Side chains at a nanobody interface with an archaeal NAC protein

The target was the nascent polypeptide-associated complex (NAC) protein of a Candidatus Woesearchaeota archaeon: MFGLKIKDMMKAMQKLGIKQEKVDSEEVVISCKDKDIVIKNPDVVIVDFQGQKVFQISGVIEERKKIGISDEDVSLVAEKAGVSEEKAREALEEAGGDIAKALLKLEKGE

The starting binder was a nanobody, numbered sequentially rather than by an antibody scheme: QVQLQESGGGLVQAGGSLRLSCAASGTIYGINVMGWYRQAPGKERELVASILGGRMTGYADSVKGRFTISRDNAKNTVYLQMNSLKPEDTAVYYCAVLFFAASPSEENELYWGQGTQVTVSS

A model of the two together, with the target as the first chain:
């Protein structure tokens, strides 16, 4: 009892807007609050279901810790630059947590 | 390695309703599309409805608005609610699952159930 073969089933599904897509990808990054999940040279398969895409991603998973910005660092930058703690935090985030770079950015942005 | 068992077929008068069930045994994994196909006597097997996950559904034009596919992932079971049945819906209904390969070097896998007869009398 063999009905449709895979190729024929894929054609039938494609008429309903369901298709498989292949992607050559060098890297996938999932950005989380406290870390990045990085998959280099992943296998990525996409199924597009009527414009809604589902991804299957496999490969060697690495985690990169996001640079932590302490309240002490924010207070230091805010005090030294004469800005709000909100602006100091934004500058630190843009500077990757580097206090010297954050202070420099705040001086240049005046 | 996946086995599919349909149930719920039978004889019903036009305008009636039936609910088909398809229980999957074995490992369900990865991205998969489960669906219902039908084959009337002397005709080719045709796709009726498909589901991915619990909410992404697609239907052939001939059954839109009358048929609803749904899936209980905890039970590995897919359903087809068939309302407002017509004699033209008479067919053997087959459940199928297509597994999409996890990598480009692998092939997709397709499994079929044995089928269940639906007969709609006028």
């Amino acid at each position: 009892m063999f009905g449709l073969k895979i190729k024929d089933m894929m054609k039938a599904m494609q008429k309903l807007g369901i298709k498989q897509e292949k992607v050559d990808s060098e890297e996938v990054v999932i950005s989380c609050k406290d870390k990045d999940i990085v998959i280099k040279n992943p296998d990525v398969v996409i199924v597009d279901f009527q414009g809604q895409k589902v991804f299957q991603i496999s490969g060697v998973i690495e985690e990169r810790k996001k640079i932590g910005i302490s309240d002490e660092d924010v207070s230091l930058v805010a005090e030294k630059a004469g800005v709000s703690e909100e602006k100091a935090r934004e500058a630190l985030e843009e500077a990757g947590g580097d206090i010297a770079k954050a202070l420099l950015k705040l001086e240049k942005g005046e | 390695q996946v086995q599919l068992q349909e149930s719920g077929g039978g004889l019903v008068q036009a305008g009636g309703s039936l609910r088909l069930s398809c229980a999957a045994s074995g490992t369900i994994y990865g991205i998969n599309v489960m669906g219902w196909y039908r084959q009337a006597p002397g005709k080719e097997r045709e796709l009726v409805a498909s589901i991915l996950g619990g909410r992404m559904t697609g239907y052939a034009d001939s059954v839109k608005g009358r048929f609803t596919i749904s899936r209980d992932n905890a039970k590995n079971t897919v359903y087809l609610q068939m309302n407002s049945l017509k004699p033209e819906d008479t067919a053997v209904y087959y459940c199928a699952v297509l597994f999409f390969a996890a990598s480009p070097s692998e092939e997709n896998e397709l499994y079929w159930g044995q089928g269940t007869q639906v007969t709609v009398s006028s």

The site had a helical part, including target Ile6, Met9, Met10, Met13 and Leu16, and a strand part, including Ile18, Gln20, Val47, Phe49, Val54 and Gln56. The nanobody's framework and CDR3 met the helix and the amino-terminal loop before it, while all three CDRs reached the strands.

All structures and binding effects described here were predicted by a model, and none is an experimental result. Each mutant was compared with the reference, meaning the best design up to that point, initially the starting sequence. Substitutions always refer to the binder.

P104S changed a CDR3 proline that lay against target Asp43. Predicted binding was reduced. The serine's backbone hydrogen-bonded to target Lys22, and binder Ala102 gained a backbone bond to target Ser58, but binder Leu98 lost target Ile6. Proline restricts the backbone, so it may have held the loop in a more useful shape.

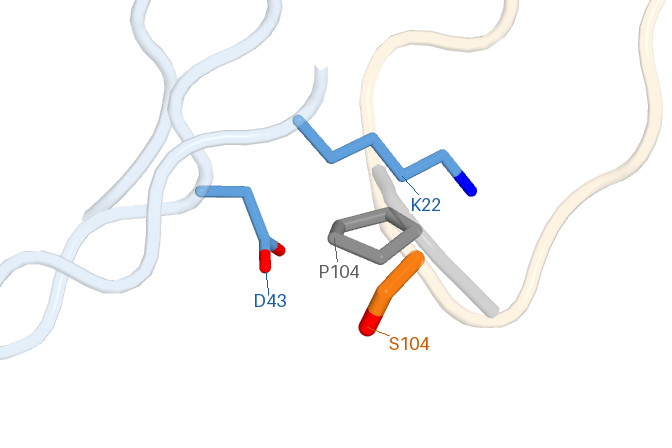
P104S near target Lys22 and Asp43, with the old side chain gray, the new one orange and target residues blue. Each close-up shows one of several predicted models, with close polar atoms joined by dashes; the text goes by what most predictions agree on, which may be fewer bonds.

Y59D replaced a CDR2 tyrosine that only grazed target Leu16. The modelled interface deteriorated sharply, and the mutant could not be placed reliably. So slight a contact does not explain this; the ring may have supported the nanobody's own structure, or the added charge may have been unfavorable.

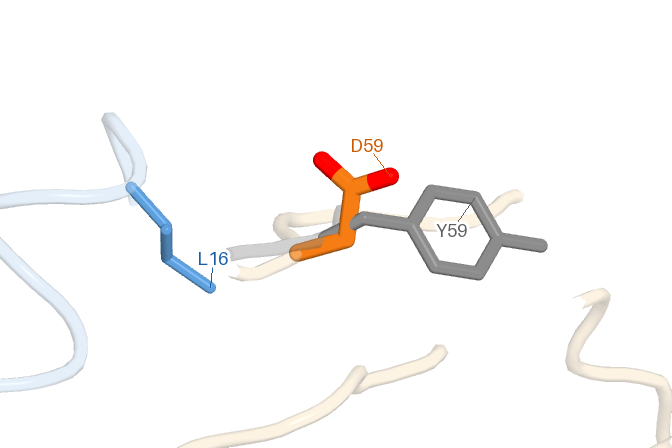
Y59D laid onto the reference pose, with target Leu16.

S50F enlarged a CDR2 serine at the fringe of target Leu16, Ile18 and Phe49. The mutant was inferior by the score. The ring settled against Leu16 and Ile18, and binder Pro104 reached target Lys22, but binder Tyr37 lost target Leu4. The bulk probably disturbed the fit elsewhere.

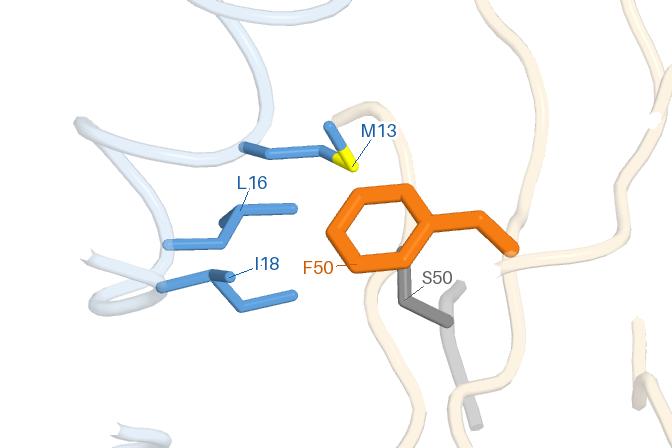
S50F with target Met13, Leu16 and Ile18.

I31L altered a CDR1 residue that touched target Val47, Val54 and Gln56 and hydrogen-bonded to Gln56 through its backbone. The substitution was expected to hurt. Leucine lost Val47 and the hydrogen bond, and the pose shifted: binder Val33 and Tyr37 traded target Leu4, Met9 and Met13 for Leu16, Ile18 and Phe49. The two side chains are isomers, which suggests that isoleucine's branch near the backbone mattered.

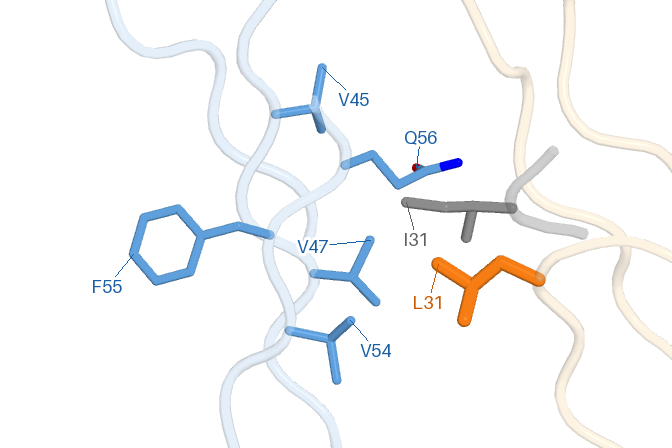
I31L with target Val47, Val54 and Gln56.

M34F changed a CDR1 methionine with no consistent target contact. Predicted binding was improved, and this mutant became the reference. The phenylalanine also stayed clear of the target, although binder Ser50 now rested on target Phe49. Position 34 normally faces the nanobody core here, so the effect was probably indirect.

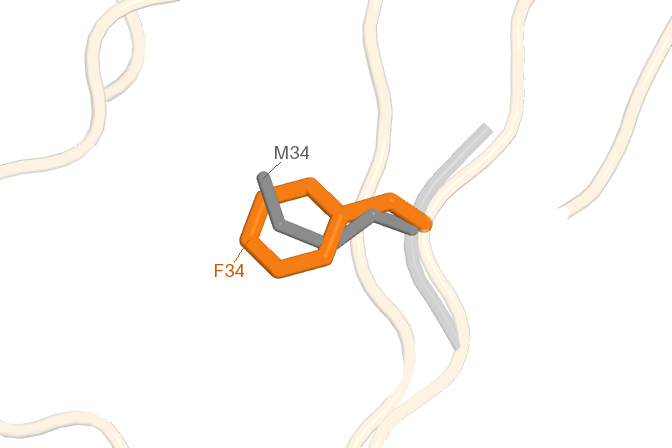
M34F, with no target residue close enough to be drawn.

F100M removed a CDR3 ring that spanned target Met10 and Met13 on the helix and Gln20 and Val47 on the strands. The mutant was far inferior by the score and had no dependable pose. Methionine is hydrophobic, but its flexible chain presumably could not replace a broad, rigid ring.

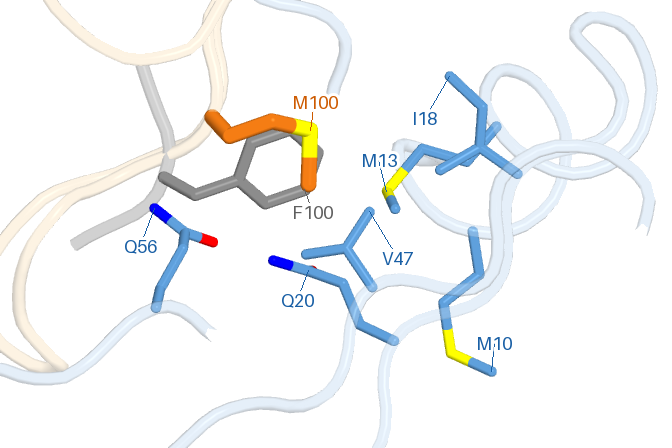
F100M with target Met10, Met13, Gln20 and Val47.

F100L put a branched aliphatic side chain in place of the same bridging ring. Predicted binding was greatly reduced. The nanobody took a different pose, with the leucine on target Val47 and Val54, away from the helix and Gln20. Hydrophobicity alone seemed insufficient at this position.

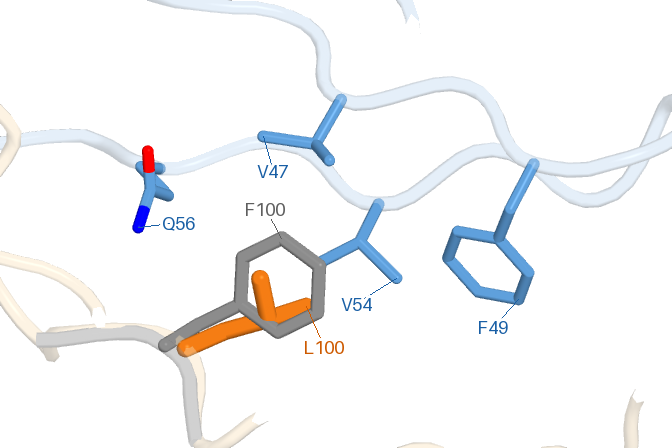
F100L with the old binder laid onto the new pose, beside target Val47, Phe49, Val54 and Gln56.

L98R introduced a charge in CDR3, where the reference's leucine lay on target Met13. The modelled interface deteriorated. Arginine reached more of the helix, touching target Met9, Met10 and Met13, but these methionines offer no countercharge. The cost of burying the charge likely outweighed the extra contact.

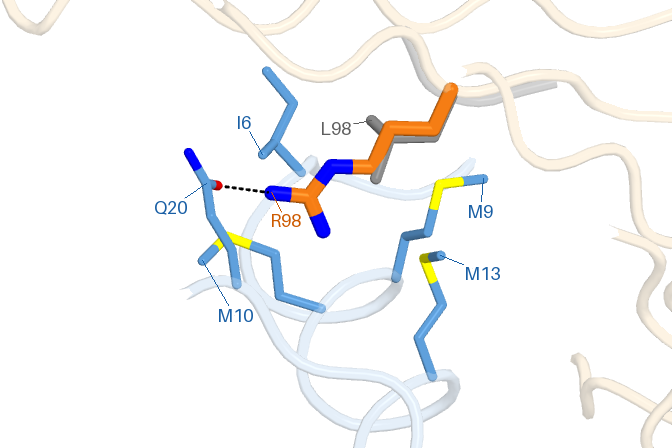
L98R with target Ile6, Met9, Met10 and Met13.

G58L added a side chain to a CDR2 glycine that just brushed target Leu16, Phe49 and Gln50. This was expected to hurt severely, and no trustworthy pose emerged. The space was probably too tight for leucine.

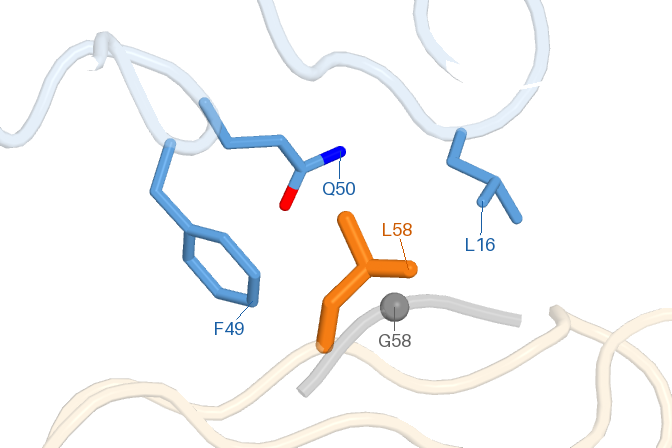
G58L with target Leu16, Phe49 and Gln50.

G58A added a methyl group to the same glycine, at the edge of those target residues. The modelled interface improved, and the substitution joined M34F in the reference. Alanine nestled against target Leu16 and Phe49, while binder Ser50 gave up its Phe49 contact. Taken with the leucine result, this suggested a shallow hydrophobic gap that a methyl could fill without crowding.

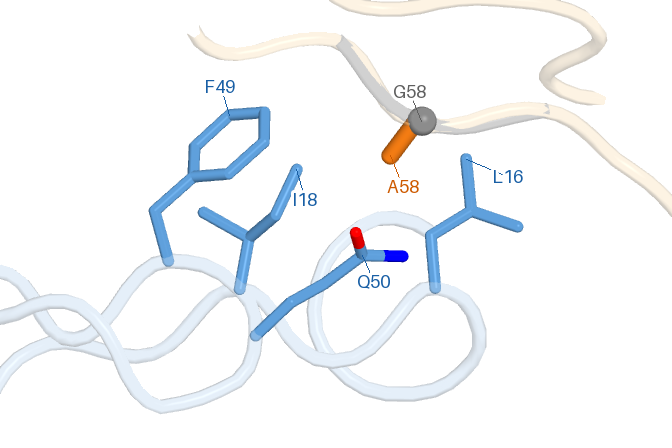
G58A with target Leu16, Ile18, Phe49 and Gln50.

F100Y added a hydroxyl to the ring touching target Met10, Met13, Gln20 and Val47. Predicted binding was essentially unchanged, and phenylalanine was retained. Tyrosine kept Gln20 and Val47 but not the methionines. Its tolerance, in contrast to methionine and leucine, pointed to aromatic shape as the important feature.

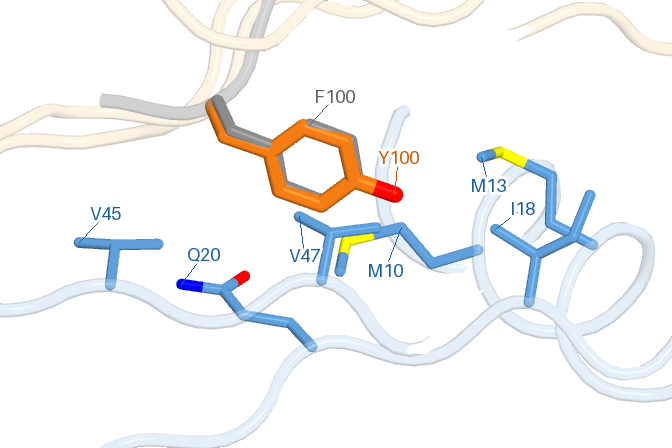
F100Y with target Met10, Met13, Gln20 and Val47.

L110N placed a polar side chain in CDR3, where leucine touched target Lys5, Ile6 and Met9. The mutant was superior by the score and became the reference, now M34F+G58A+L110N. Asparagine lost Lys5, kept Ile6 and Met9, and hydrogen-bonded to the backbone of target Leu4. Binder Arg45 also gained Leu4, while binder Phe100 lost target Met10. The amide probably helped by pairing with exposed loop backbone, which a leucine side chain cannot do.

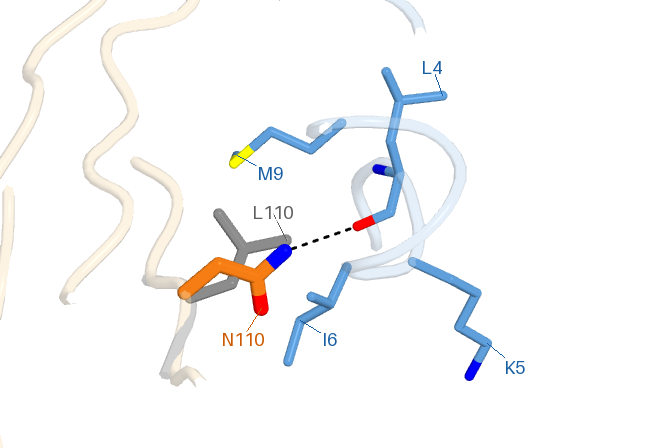
L110N with target Leu4, Lys5, Ile6 and Met9.

F100Y was tried again in this background, where the ring touched target Met13, Gln20 and Val47. The score was about level, so the reference stood. Tyrosine again held only Gln20 and Val47, suggesting that either ring could serve against the strands.

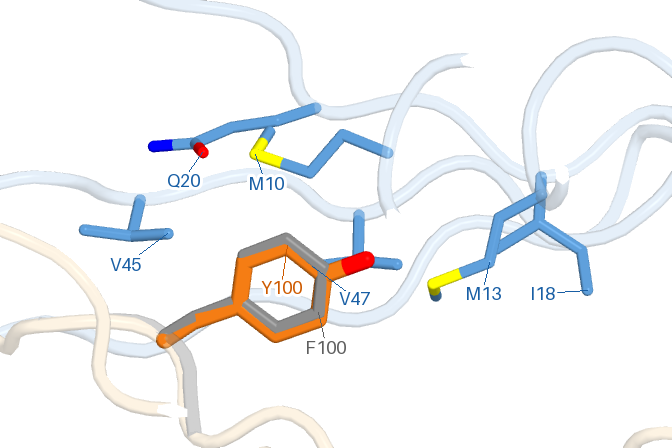
F100Y in the L110N background, with target Met13, Gln20 and Val47.

M56L changed a CDR2 methionine lying across target Phe49, Gln52 and Val54. It was expected neither to help nor to hurt and was not kept. Leucine retained Phe49 and Gln52, so the lost Val54 contact apparently contributed little from this position.

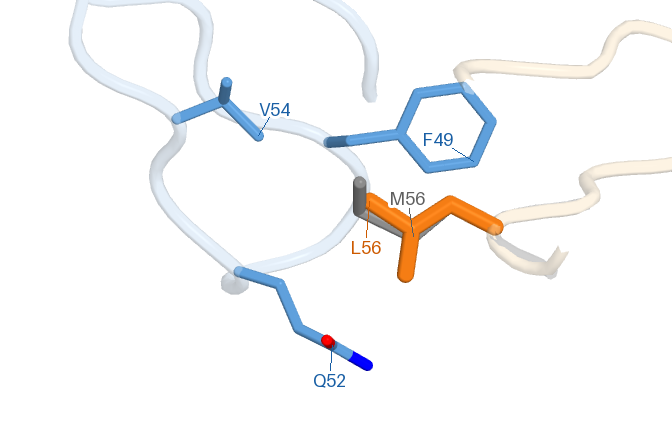
M56L with target Phe49, Gln52 and Val54.

S50N revisited the serine loosely bordering target Leu16, Ile18 and Phe49. Predicted binding stayed about the same, and serine remained. Asparagine made closer contact with Ile18 and Phe49, while binder Phe100 lost target Met13. The position seemed to accept modest enlargement, though not the bulk of phenylalanine.

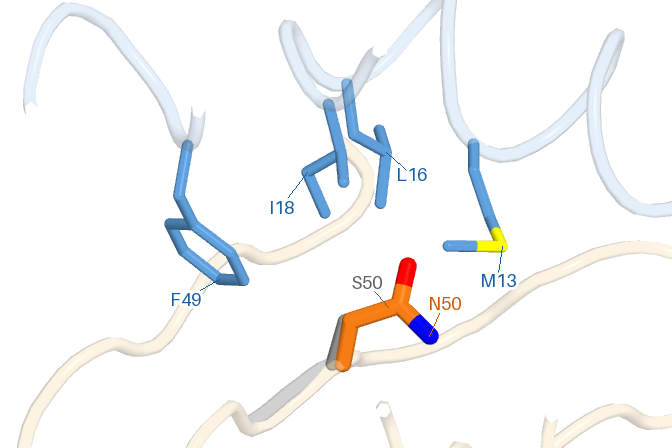
S50N with target Met13, Leu16, Ile18 and Phe49.

L52V shortened a CDR2 leucine resting on target Phe49 and Val54. The modelled interface deteriorated. Valine kept only Phe49 and probably lacked the reach to cover this hydrophobic patch.

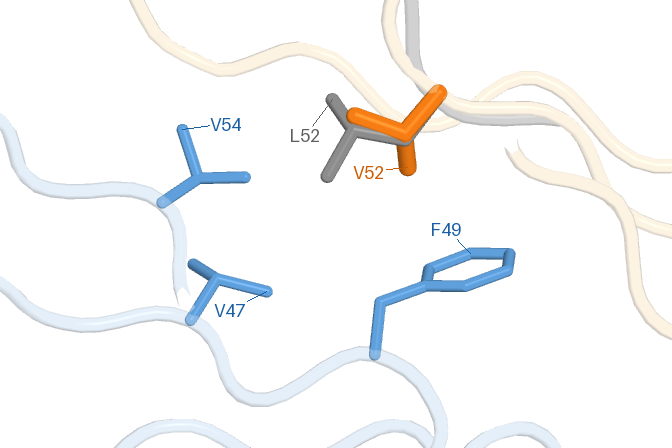
L52V with target Val47, Phe49 and Val54.

Y29R replaced a CDR1 tyrosine that had no lasting contact with the target. Predicted binding was about unchanged, and the substitution was not adopted. Arginine made no lasting contact either, consistent with a position outside the interface.

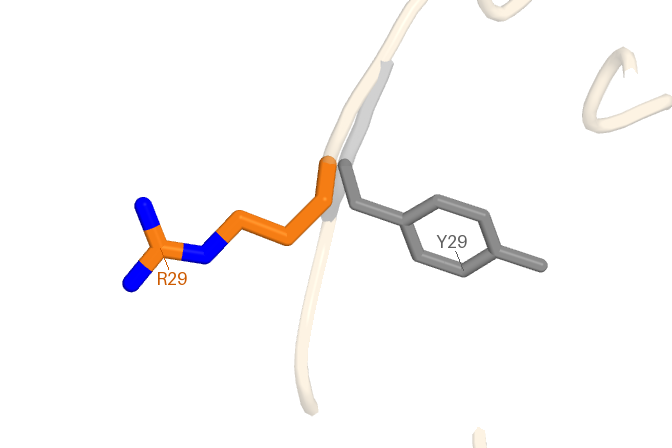
Y29R, with no target residue near enough to be shown.

The best design overall was M34F+G58A+L110N. It was far superior to the start by the score, and its interface was predicted with confidence.

Its sequence was: QVQLQESGGGLVQAGGSLRLSCAASGTIYGINVFGWYRQAPGKERELVASILGGRMTAYADSVKGRFTISRDNAKNTVYLQMNSLKPEDTAVYYCAVLFFAASPSEENENYWGQGTQVTVSS

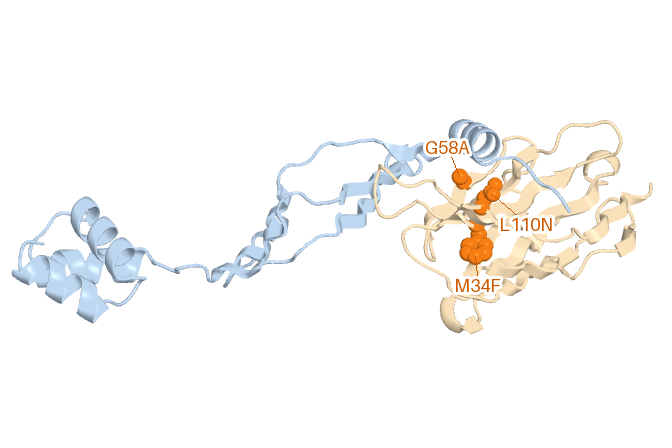
The final complex, with the target pale blue, the binder pale orange and the side chains that differ from the start as orange spheres.

The predictions favored a mostly hydrophobic binder surface spanning the target's helix and strands, with shape mattering as much as chemistry. Binder position 100 needed an aromatic ring against target Gln20 and Val47. Position 31 favored isoleucine, with its backbone bond to target Gln56; position 52 favored leucine's reach to target Phe49 and Val54; and position 56 accepted methionine or leucine. Position 58 did best with alanine against target Leu16 and Phe49, and position 98 with leucine against the helix methionines. A polar side chain was favored at 110, where asparagine could pair with the backbone of target Leu4, and phenylalanine at 34 appeared to help indirectly. Binder Tyr37, Leu47 and Trp112 also covered the target's helix and amino-terminal loop, but were never varied.

The predictions argued against bulk at binder positions 50 and 58, a positive charge at 98, an aliphatic side chain at 100, serine in place of Pro104 and aspartate in place of Tyr59. Added contacts alone were a poor guide: the favored side chains fitted the available space and matched the chemistry facing them.